Client: A proline in one of the target's loops sits against a cluster of my binder's phenylalanines. The target is a uracil-DNA glycosylase family protein: MDFYYPNLNNDMWRIVGLLFFGDKDHFLNDTRKAFCREQIIDFLNEKGIALFDTASSIRRLQDNASDKFLEVVQPTDIAALLRQLPECRAIVTTGQKATDTLRAQLEVEEPKVGDYAEFVFEGRAMRLYRMPSSSRAYPLALDKKAAAYRIMYQDLQMVI

My starting binder, a 63-residue minibinder, is: PIRILIIPDPDAQPGGEGDRLIAEAGPPTEAEKNAFLATYTDEELENISMEEFFRRFREARAQ

Predicted complex (target, then binder):
Amino acid sequence: MDFYYPNLNNDMWRIVGLLFFGDKDHFLNDTRKAFCREQIIDFLNEKGIALFDTASSIRRLQDNASDKFLEVVQPTDIAALLRQLPECRAIVTTGQKATDTLRAQLEVEEPKVGDYAEFVFEGRAMRLYRMPSSSRAYPLALDKKAAAYRIMYQDLQMVI
Amino acid sequence: PIRILIIPDPDAQPGGEGDRLIAEAGPPTEAEKNAFLATYTDEELENISMEEFFRRFREARAQ
């Protein structure tokens, strides 16, 4: 039902709105209480951006009364995913746990936050970008987060 | 064609550490962030993991 980063406590879509549209609120819906899922998906498809969780699990359904969910969590098989995405040249992680998950499966040095490390995947030259957390609880202002993400998007020729 | 693959961090997803911090003490203000960052040199920030940085900020806000 919800797309990735659905919470208003997350800056991901504000960063994208600011960088690509000059408006941090670009993806907010008319009530400004949620992000517009359809606009986000359209943008991602236009730019060739995919998101996949660090775990490819059966997502438990939240029932109305309790936390009676059974959650089965398996790490996403990154190699299998990259084979399905032959034009993909960059992986972007947005936190330490995602970075550790990637590095458990791929031989790549850990980049500094805001930077990238190069690696080769089955003959394909790749970059791993390590970005600051988009959570509003992360102690970095929106403008500073956007500056780090801008460098990455500019390197990938997605924004001027 | 997909050119970029973003791997979301569970700490920034619903129910992650970011949401827990906000639920406990509200979204951080710019003043809180700046005061916390002022206690670190650039070298320290480059060498600290994001998870540890989150943990320390959460502790600082709890006092």
């Amino acid at each position: 039902m919800d797309f990735y980063y659905p919470n208003l406590n997350n800056d991901m879509w504000r960063i994208v709105g600011l960088l690509f549209f000059g408006d941090k609120d670009h993806f907010l819906n008319d009530t400004r209480k949620a992000f517009c899922r359809e606009q986000i998906i359209d943008f991602l498809n236009e730019k060739g951006i995919a998101l996949f969780d660090t775990a490819s699990s059966i997502r438990r359904l939240q029932d109305n009364a309790s936390d009676k969910f059974l959650e089965v969590v398996q790490p996403t098989d990154i190699a299998a995913l990259l084979r399905q995405l032959p034009e993909c040249r960059a992986i972007v992680t947005t936190g330490q746990k995602a970075t550790d998950t990637l590095r458990a499966q791929l031989e790549v040095e850990e980049p500094k936050v805001g930077d990238y490390a190069e690696f080769v995947f089955e003959g394909r030259a790749m970059r791993l970008y390590r970005m600051p957390s988009s959570s509003r609880a992360y102690p970095l202002a929106l403008d500073k987060k956007a500056a780090a993400y801008r460098i990455m998007y500019q390197d990938l020729q997605m924004v001027i | 064609p997909i050119r970029i693959l973003i791997i979301p961090d569970p700490d920034a997803q619903p129910g992650g550490e970011g949401d827990r911090l906000i639920a406990e003490a509200g979204p951080p203000t710019e003043a809180e962030k700046n005061a916390f960052l002022a206690t670190y040199t650039d070298e320290e920030l480059e060498n600290i993991s994001m998870e540890e940085f989150f943990r320390r900020f959460r502790e600082a806000r709890a006092q």

Consultant: That proline is the target's P139. Elsewhere, the binder's strand pairs with target strands around A50 and V92. All structures and binding changes here are computed predictions, not measurements. Each trial is compared with the template, the best design so far.

Client: If I7V goes into the binder, is the complex more or less stable?

Consultant: About equally stable, by prediction. This strand residue keeps its backbone bond to the target's V92 and its contact with T54, trading A98 for L102. A slightly smaller branched hydrophobe seems to serve as well. The template stays.

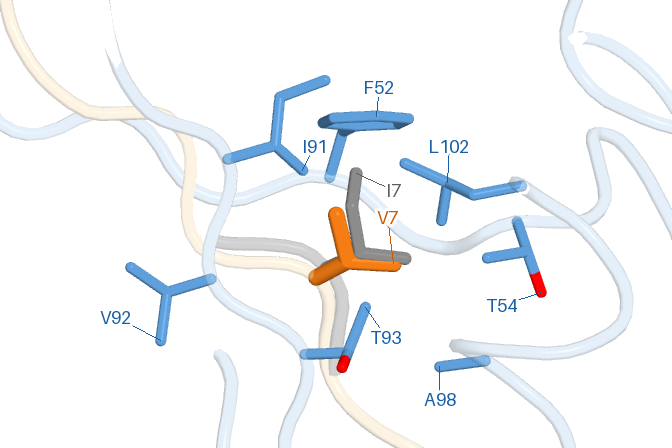
I7V near the target's T54, V92, A98 and L102, with the old side chain gray, the new one orange and target residues blue. Throughout, dashed lines are the polar contacts of just the one model drawn; the text counts only contacts that most of the models share.

Client: Which direction does affinity move with R3W?

Consultant: Predicted affinity stays put, so the template does too. Just before the strand, tryptophan loses arginine's hydrogen bond to the target's L156 backbone but rests against G48, E87 and M158. Backbone bonds to G48 and R89 survive, perhaps making the side chain secondary.

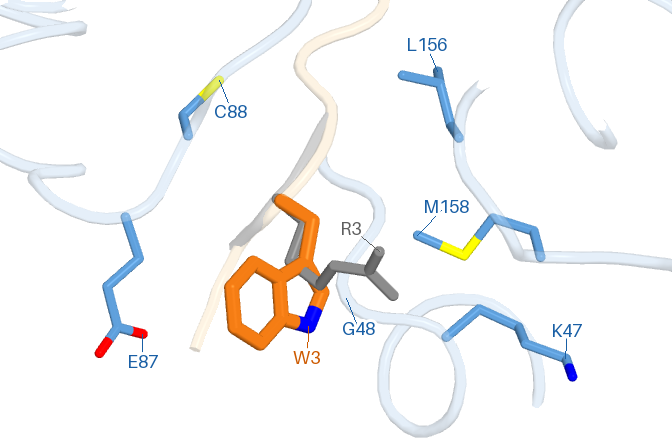
R3W beside the target's G48, E87, L156 and M158.

Client: Does I22Q/F54L hold the target more firmly than the template does?

Consultant: No, about as firmly in the model, and neither edit is kept. In the first helix, glutamine gives up isoleucine's contacts with the target's N9, R136 and A137. In the fourth, leucine shifts from the target's A137 and Y138 to Y138 and P139. The edits could be harmless or offsetting.

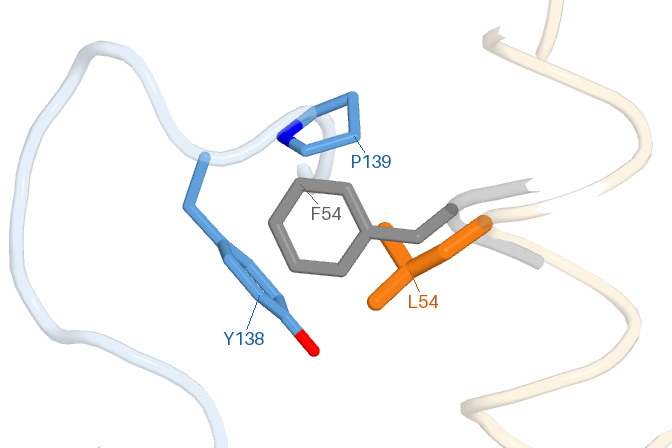
F54L by the target's Y138 and P139, with the old binder overlaid on the new pose.

Client: Is binding diminished in the I22T variant?

Consultant: No, predicted binding is undiminished, and the template stands. The smaller threonine only grazes the target's N9 and A137, suggesting that isoleucine's packing there contributes little.

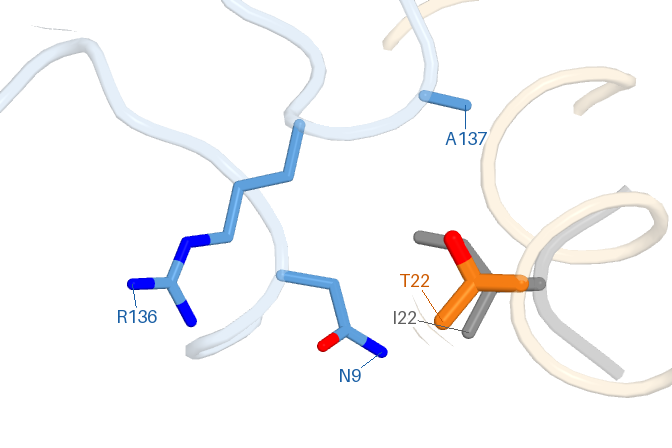
I22T facing the target's N9, R136 and A137.

Client: Does E46Y help or hurt?

Consultant: Neither, computationally, so it isn't adopted. This third-helix position exchanges a salt bridge with the target's K112 for packing against V113 and L140, plausibly an even trade.

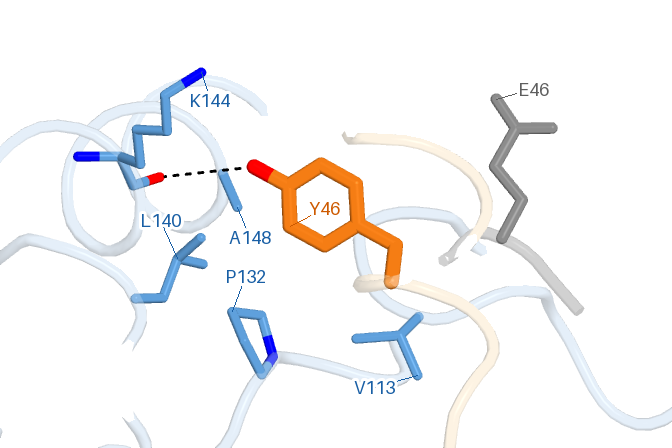
E46Y near the target's V113 and L140, with the old binder overlaid on the new pose.

Client: Is the complex more or less stable with R3K/E30D?

Consultant: Its modelled stability is about the same, and the template holds. Both edits conserve charge. Lysine retains the backbone bonds and the contact with the target's M158, but not the bond to L156. In the second helix, aspartate merely brushes the target's A141, as glutamate does.

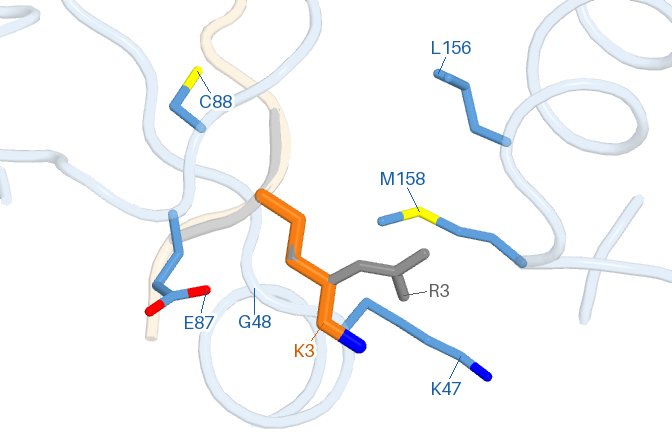
R3K beside the target's G48, L156 and M158.

Client: Where does affinity go with F36W?

Consultant: Nowhere, by prediction, so F36 stays. Either ring in the second helix lies against the target's P139, and aromatic faces suit proline. The binder's F57 loses its own contact there, so the added bulk may simply displace a neighbour.

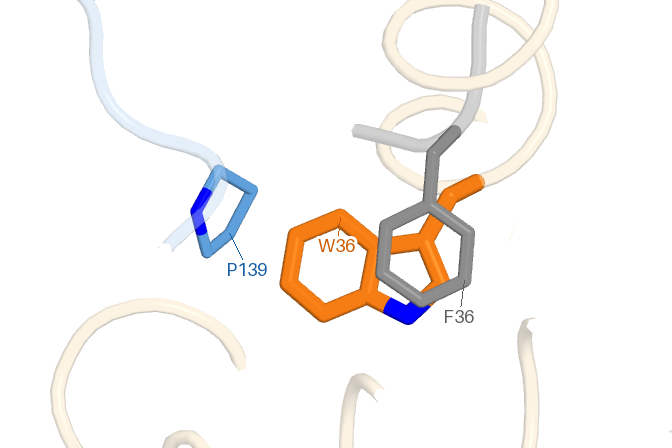
F36W against the target's P139.

Client: Does D9F leave the target more firmly bound?

Consultant: No, less firmly in the prediction, and it is dropped. In the loop after the strand, aspartate hydrogen-bonds to the target's backbone at Q96, K97 and A98, which a phenyl ring cannot do. That may be the cause, but the variant's pose is too uncertain to read its contacts.

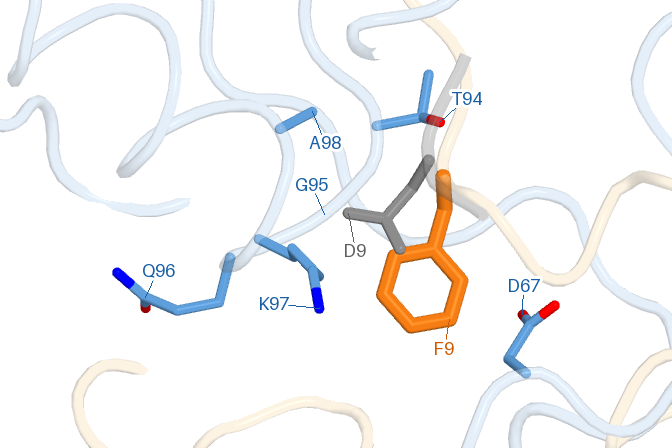
D9F near the target's T94, G95, Q96, K97 and A98.

Client: Is binding diminished with I6T/F54W?

Consultant: No, predicted binding is greatly enhanced, and this becomes the template. Threonine, which suits strands, keeps the backbone pairing with the target's A50 and F52 and still touches L51, though not I49. Tryptophan adds a hydrogen bond to the target's A137 backbone, which phenylalanine's ring cannot donate. The binder's I7 also gains a backbone bond to the target's T94, while D9 leaves Q96 and K97. Neither edit is tested alone, so they share the credit.

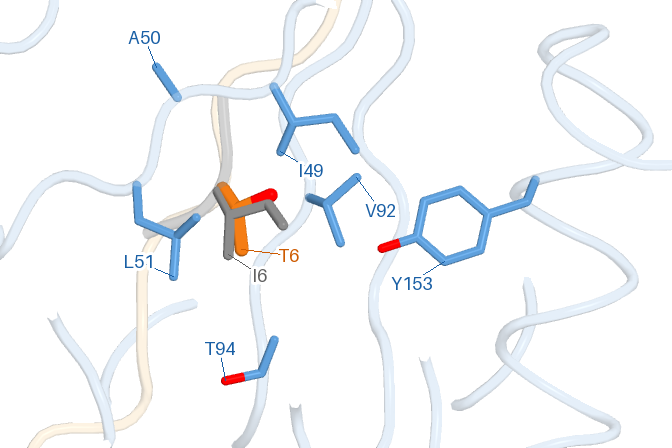
I6T among the target's I49, A50, L51 and V92.

Client: Does E30K help or hurt?

Consultant: It hurts predicted binding badly, and the template stays. The binder's E30 now forms a salt bridge with the target's R136, whereas lysine finds no lasting partner. The binder's K33 also loses its bond to the target's Y138 backbone. Reversing the charge beside an arginine probably unsettles this patch.

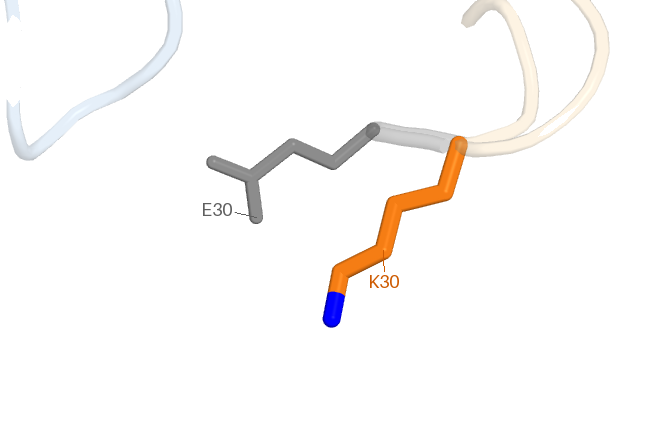
E30K, with the old binder overlaid on the new pose and no target residue close enough to draw.

Client: With G18D, is the complex more or less stable?

Consultant: Far less stable in the model, so glycine remains. In the first helix it skims the target's S135 and A137, while aspartate presses on both and hydrogen-bonds to S135. Yet the binder's I7 loses the target's T93, and P8 loses F52. I infer that making room for a side chain disturbs the strand's seating.

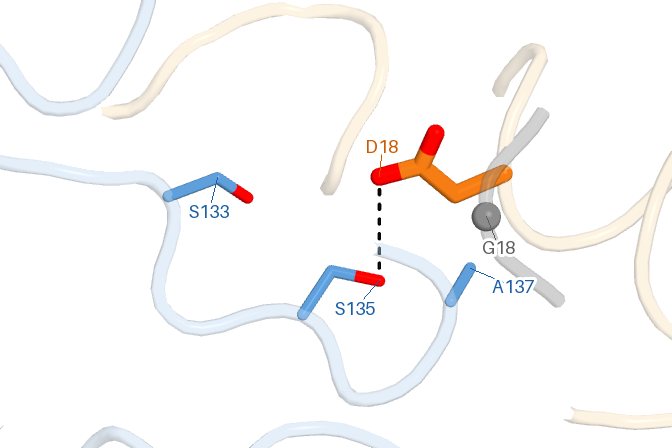
G18D beside the target's S133, S135 and A137.

Client: Which way does affinity move with D9L?

Consultant: Sharply downward, by prediction, and the edit is discarded. In this template, aspartate hydrogen-bonds to the target's S133, and its backbone to Y5 and T94. Leucine keeps only a backbone bond to T94 and lies against G95 and K97. Together with D9F, this suggests the site prefers a small hydrogen-bond acceptor to a hydrophobe.

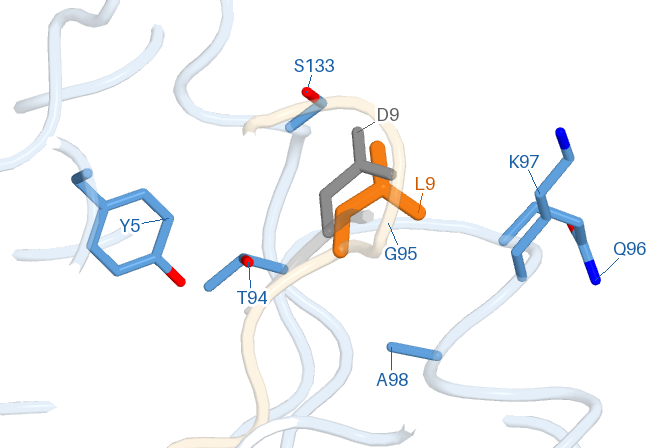
D9L among the target's Y5, T94, G95, K97 and S133.

Client: Is the target held more firmly with L37F/F53D?

Consultant: No, less firmly as modelled, so neither carries forward. In the second helix, phenylalanine keeps leucine's contacts with the target's P139 and L140 but loses A141. In the fourth, aspartate leaves P139 and hydrogen-bonds to the target's Y138. Uncovering the proline could be costly, but either edit may be responsible.

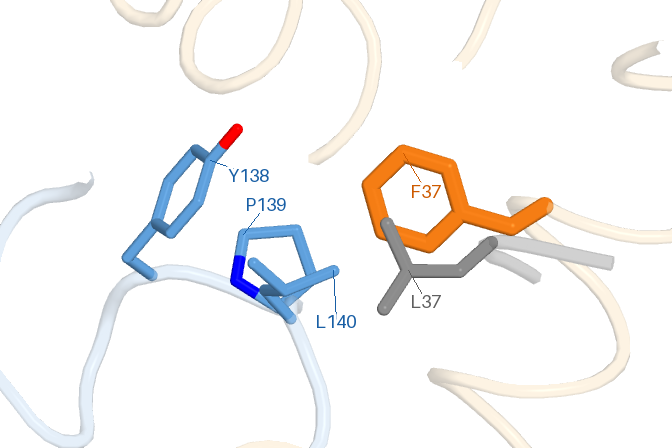
L37F by the target's Y138, P139 and L140, with the old binder overlaid on the new pose.

Client: Does R3P diminish binding?

Consultant: No, predicted binding is enhanced, making this the template. Proline rests against the target's E87 and C88, giving up arginine's bonds to G48, R89 and L156 and its contact with M158. The binder's L5 gains the target's I91. Those contacts don't readily explain the gain. Proline may stiffen the approach to the strand, as the earlier tryptophan and lysine would not.

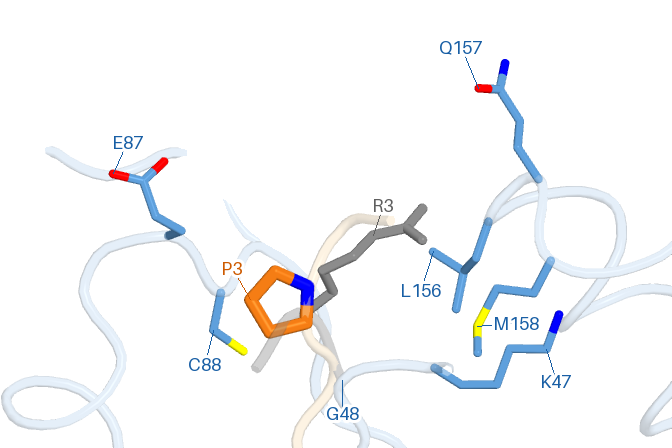
R3P near the target's G48, E87, C88 and M158.

Client: Does I2P/P14R help or hurt?

Consultant: It hurts in the prediction, and the template is retained. Either residue at binder position 2 makes only glancing contact. In the loop at 14, arginine swaps proline's packing against the target's P6 and N7 for a salt bridge with D53. The binder's D9 also loses its backbone pairing with the target's T94. A looser loop might be responsible, though the edits can't be separated.

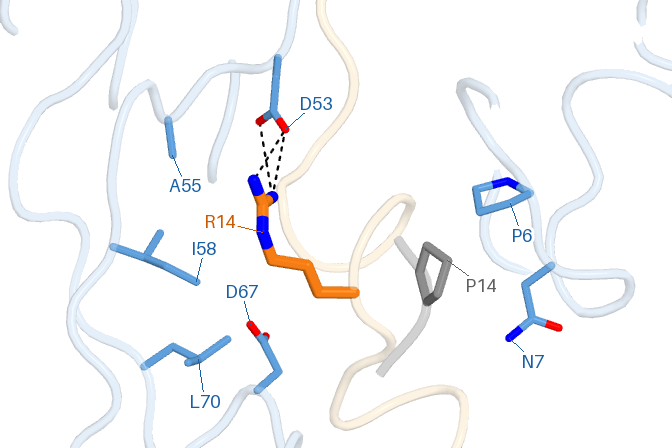
P14R near the target's P6, N7 and D53.

Client: If E30Q/F53M goes in, is the complex more or less stable?

Consultant: Much less stable, computationally, so both are set aside. Glutamine loses glutamate's light contacts with the target's K24, R136 and L142, while methionine still covers P139 and adds Y138. The binder's K33 loses its bonds to the target's R136 and Y138 backbone. That echoes E30K and hints that the negative charge matters, but F53M may contribute.

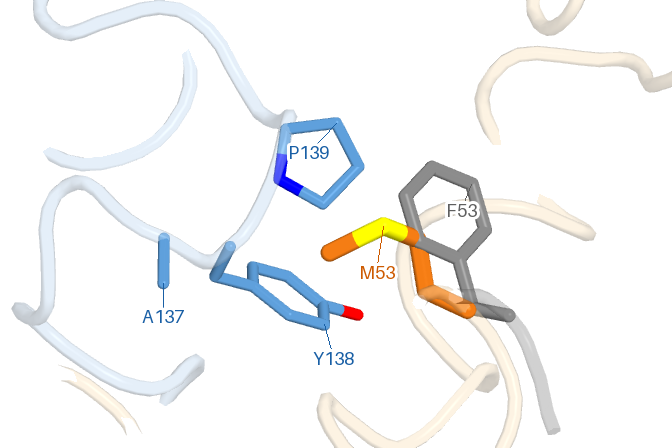
F53M by the target's A137, Y138 and P139, with the old binder overlaid on the new pose.

Client: Which design is best overall?

Consultant: The one carrying R3P/I6T/F54W, predicted to bind far better than the start, with a confidently modelled interface: PIPILTIPDPDAQPGGEGDRLIAEAGPPTEAEKNAFLATYTDEELENISMEEFWRRFREARAQ

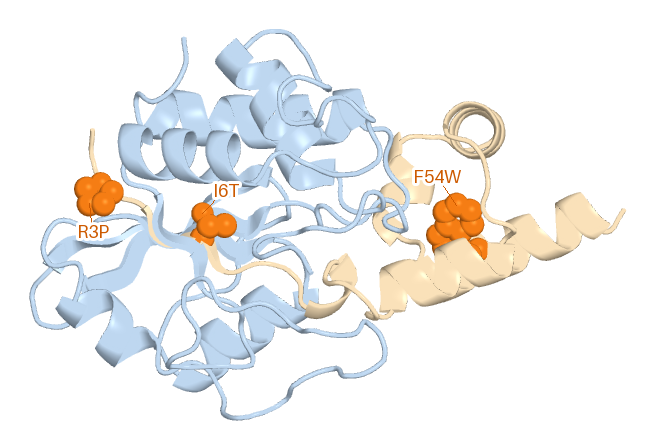
The whole final complex, with the target pale blue, the binder pale orange and side chains that differ from the start as orange spheres.

Client: What does this target want from a binder?

Consultant: The predictions favor a strand at binder positions 4 to 7, paired with the target's backbone at G48, A50, F52, A90, V92 and T94, with hydrophobic side chains at 4, 5 and 7. They favor proline at 3, and threonine at 6 together with tryptophan at 54, which bonds to the target's A137. Aspartate suits 9, glycine 18 and glutamate 30, while L37 and F53 give the target's P139 nonpolar cover. Binder positions 22, 36 and 46 look tolerant, at least in the starting design.

They disfavor bulky hydrophobes at 9, aspartate at 18, lysine at 30, and the pairs L37F/F53D, I2P/P14R and E30Q/F53M. A new hydrogen bond or salt bridge is not enough when existing contacts slip.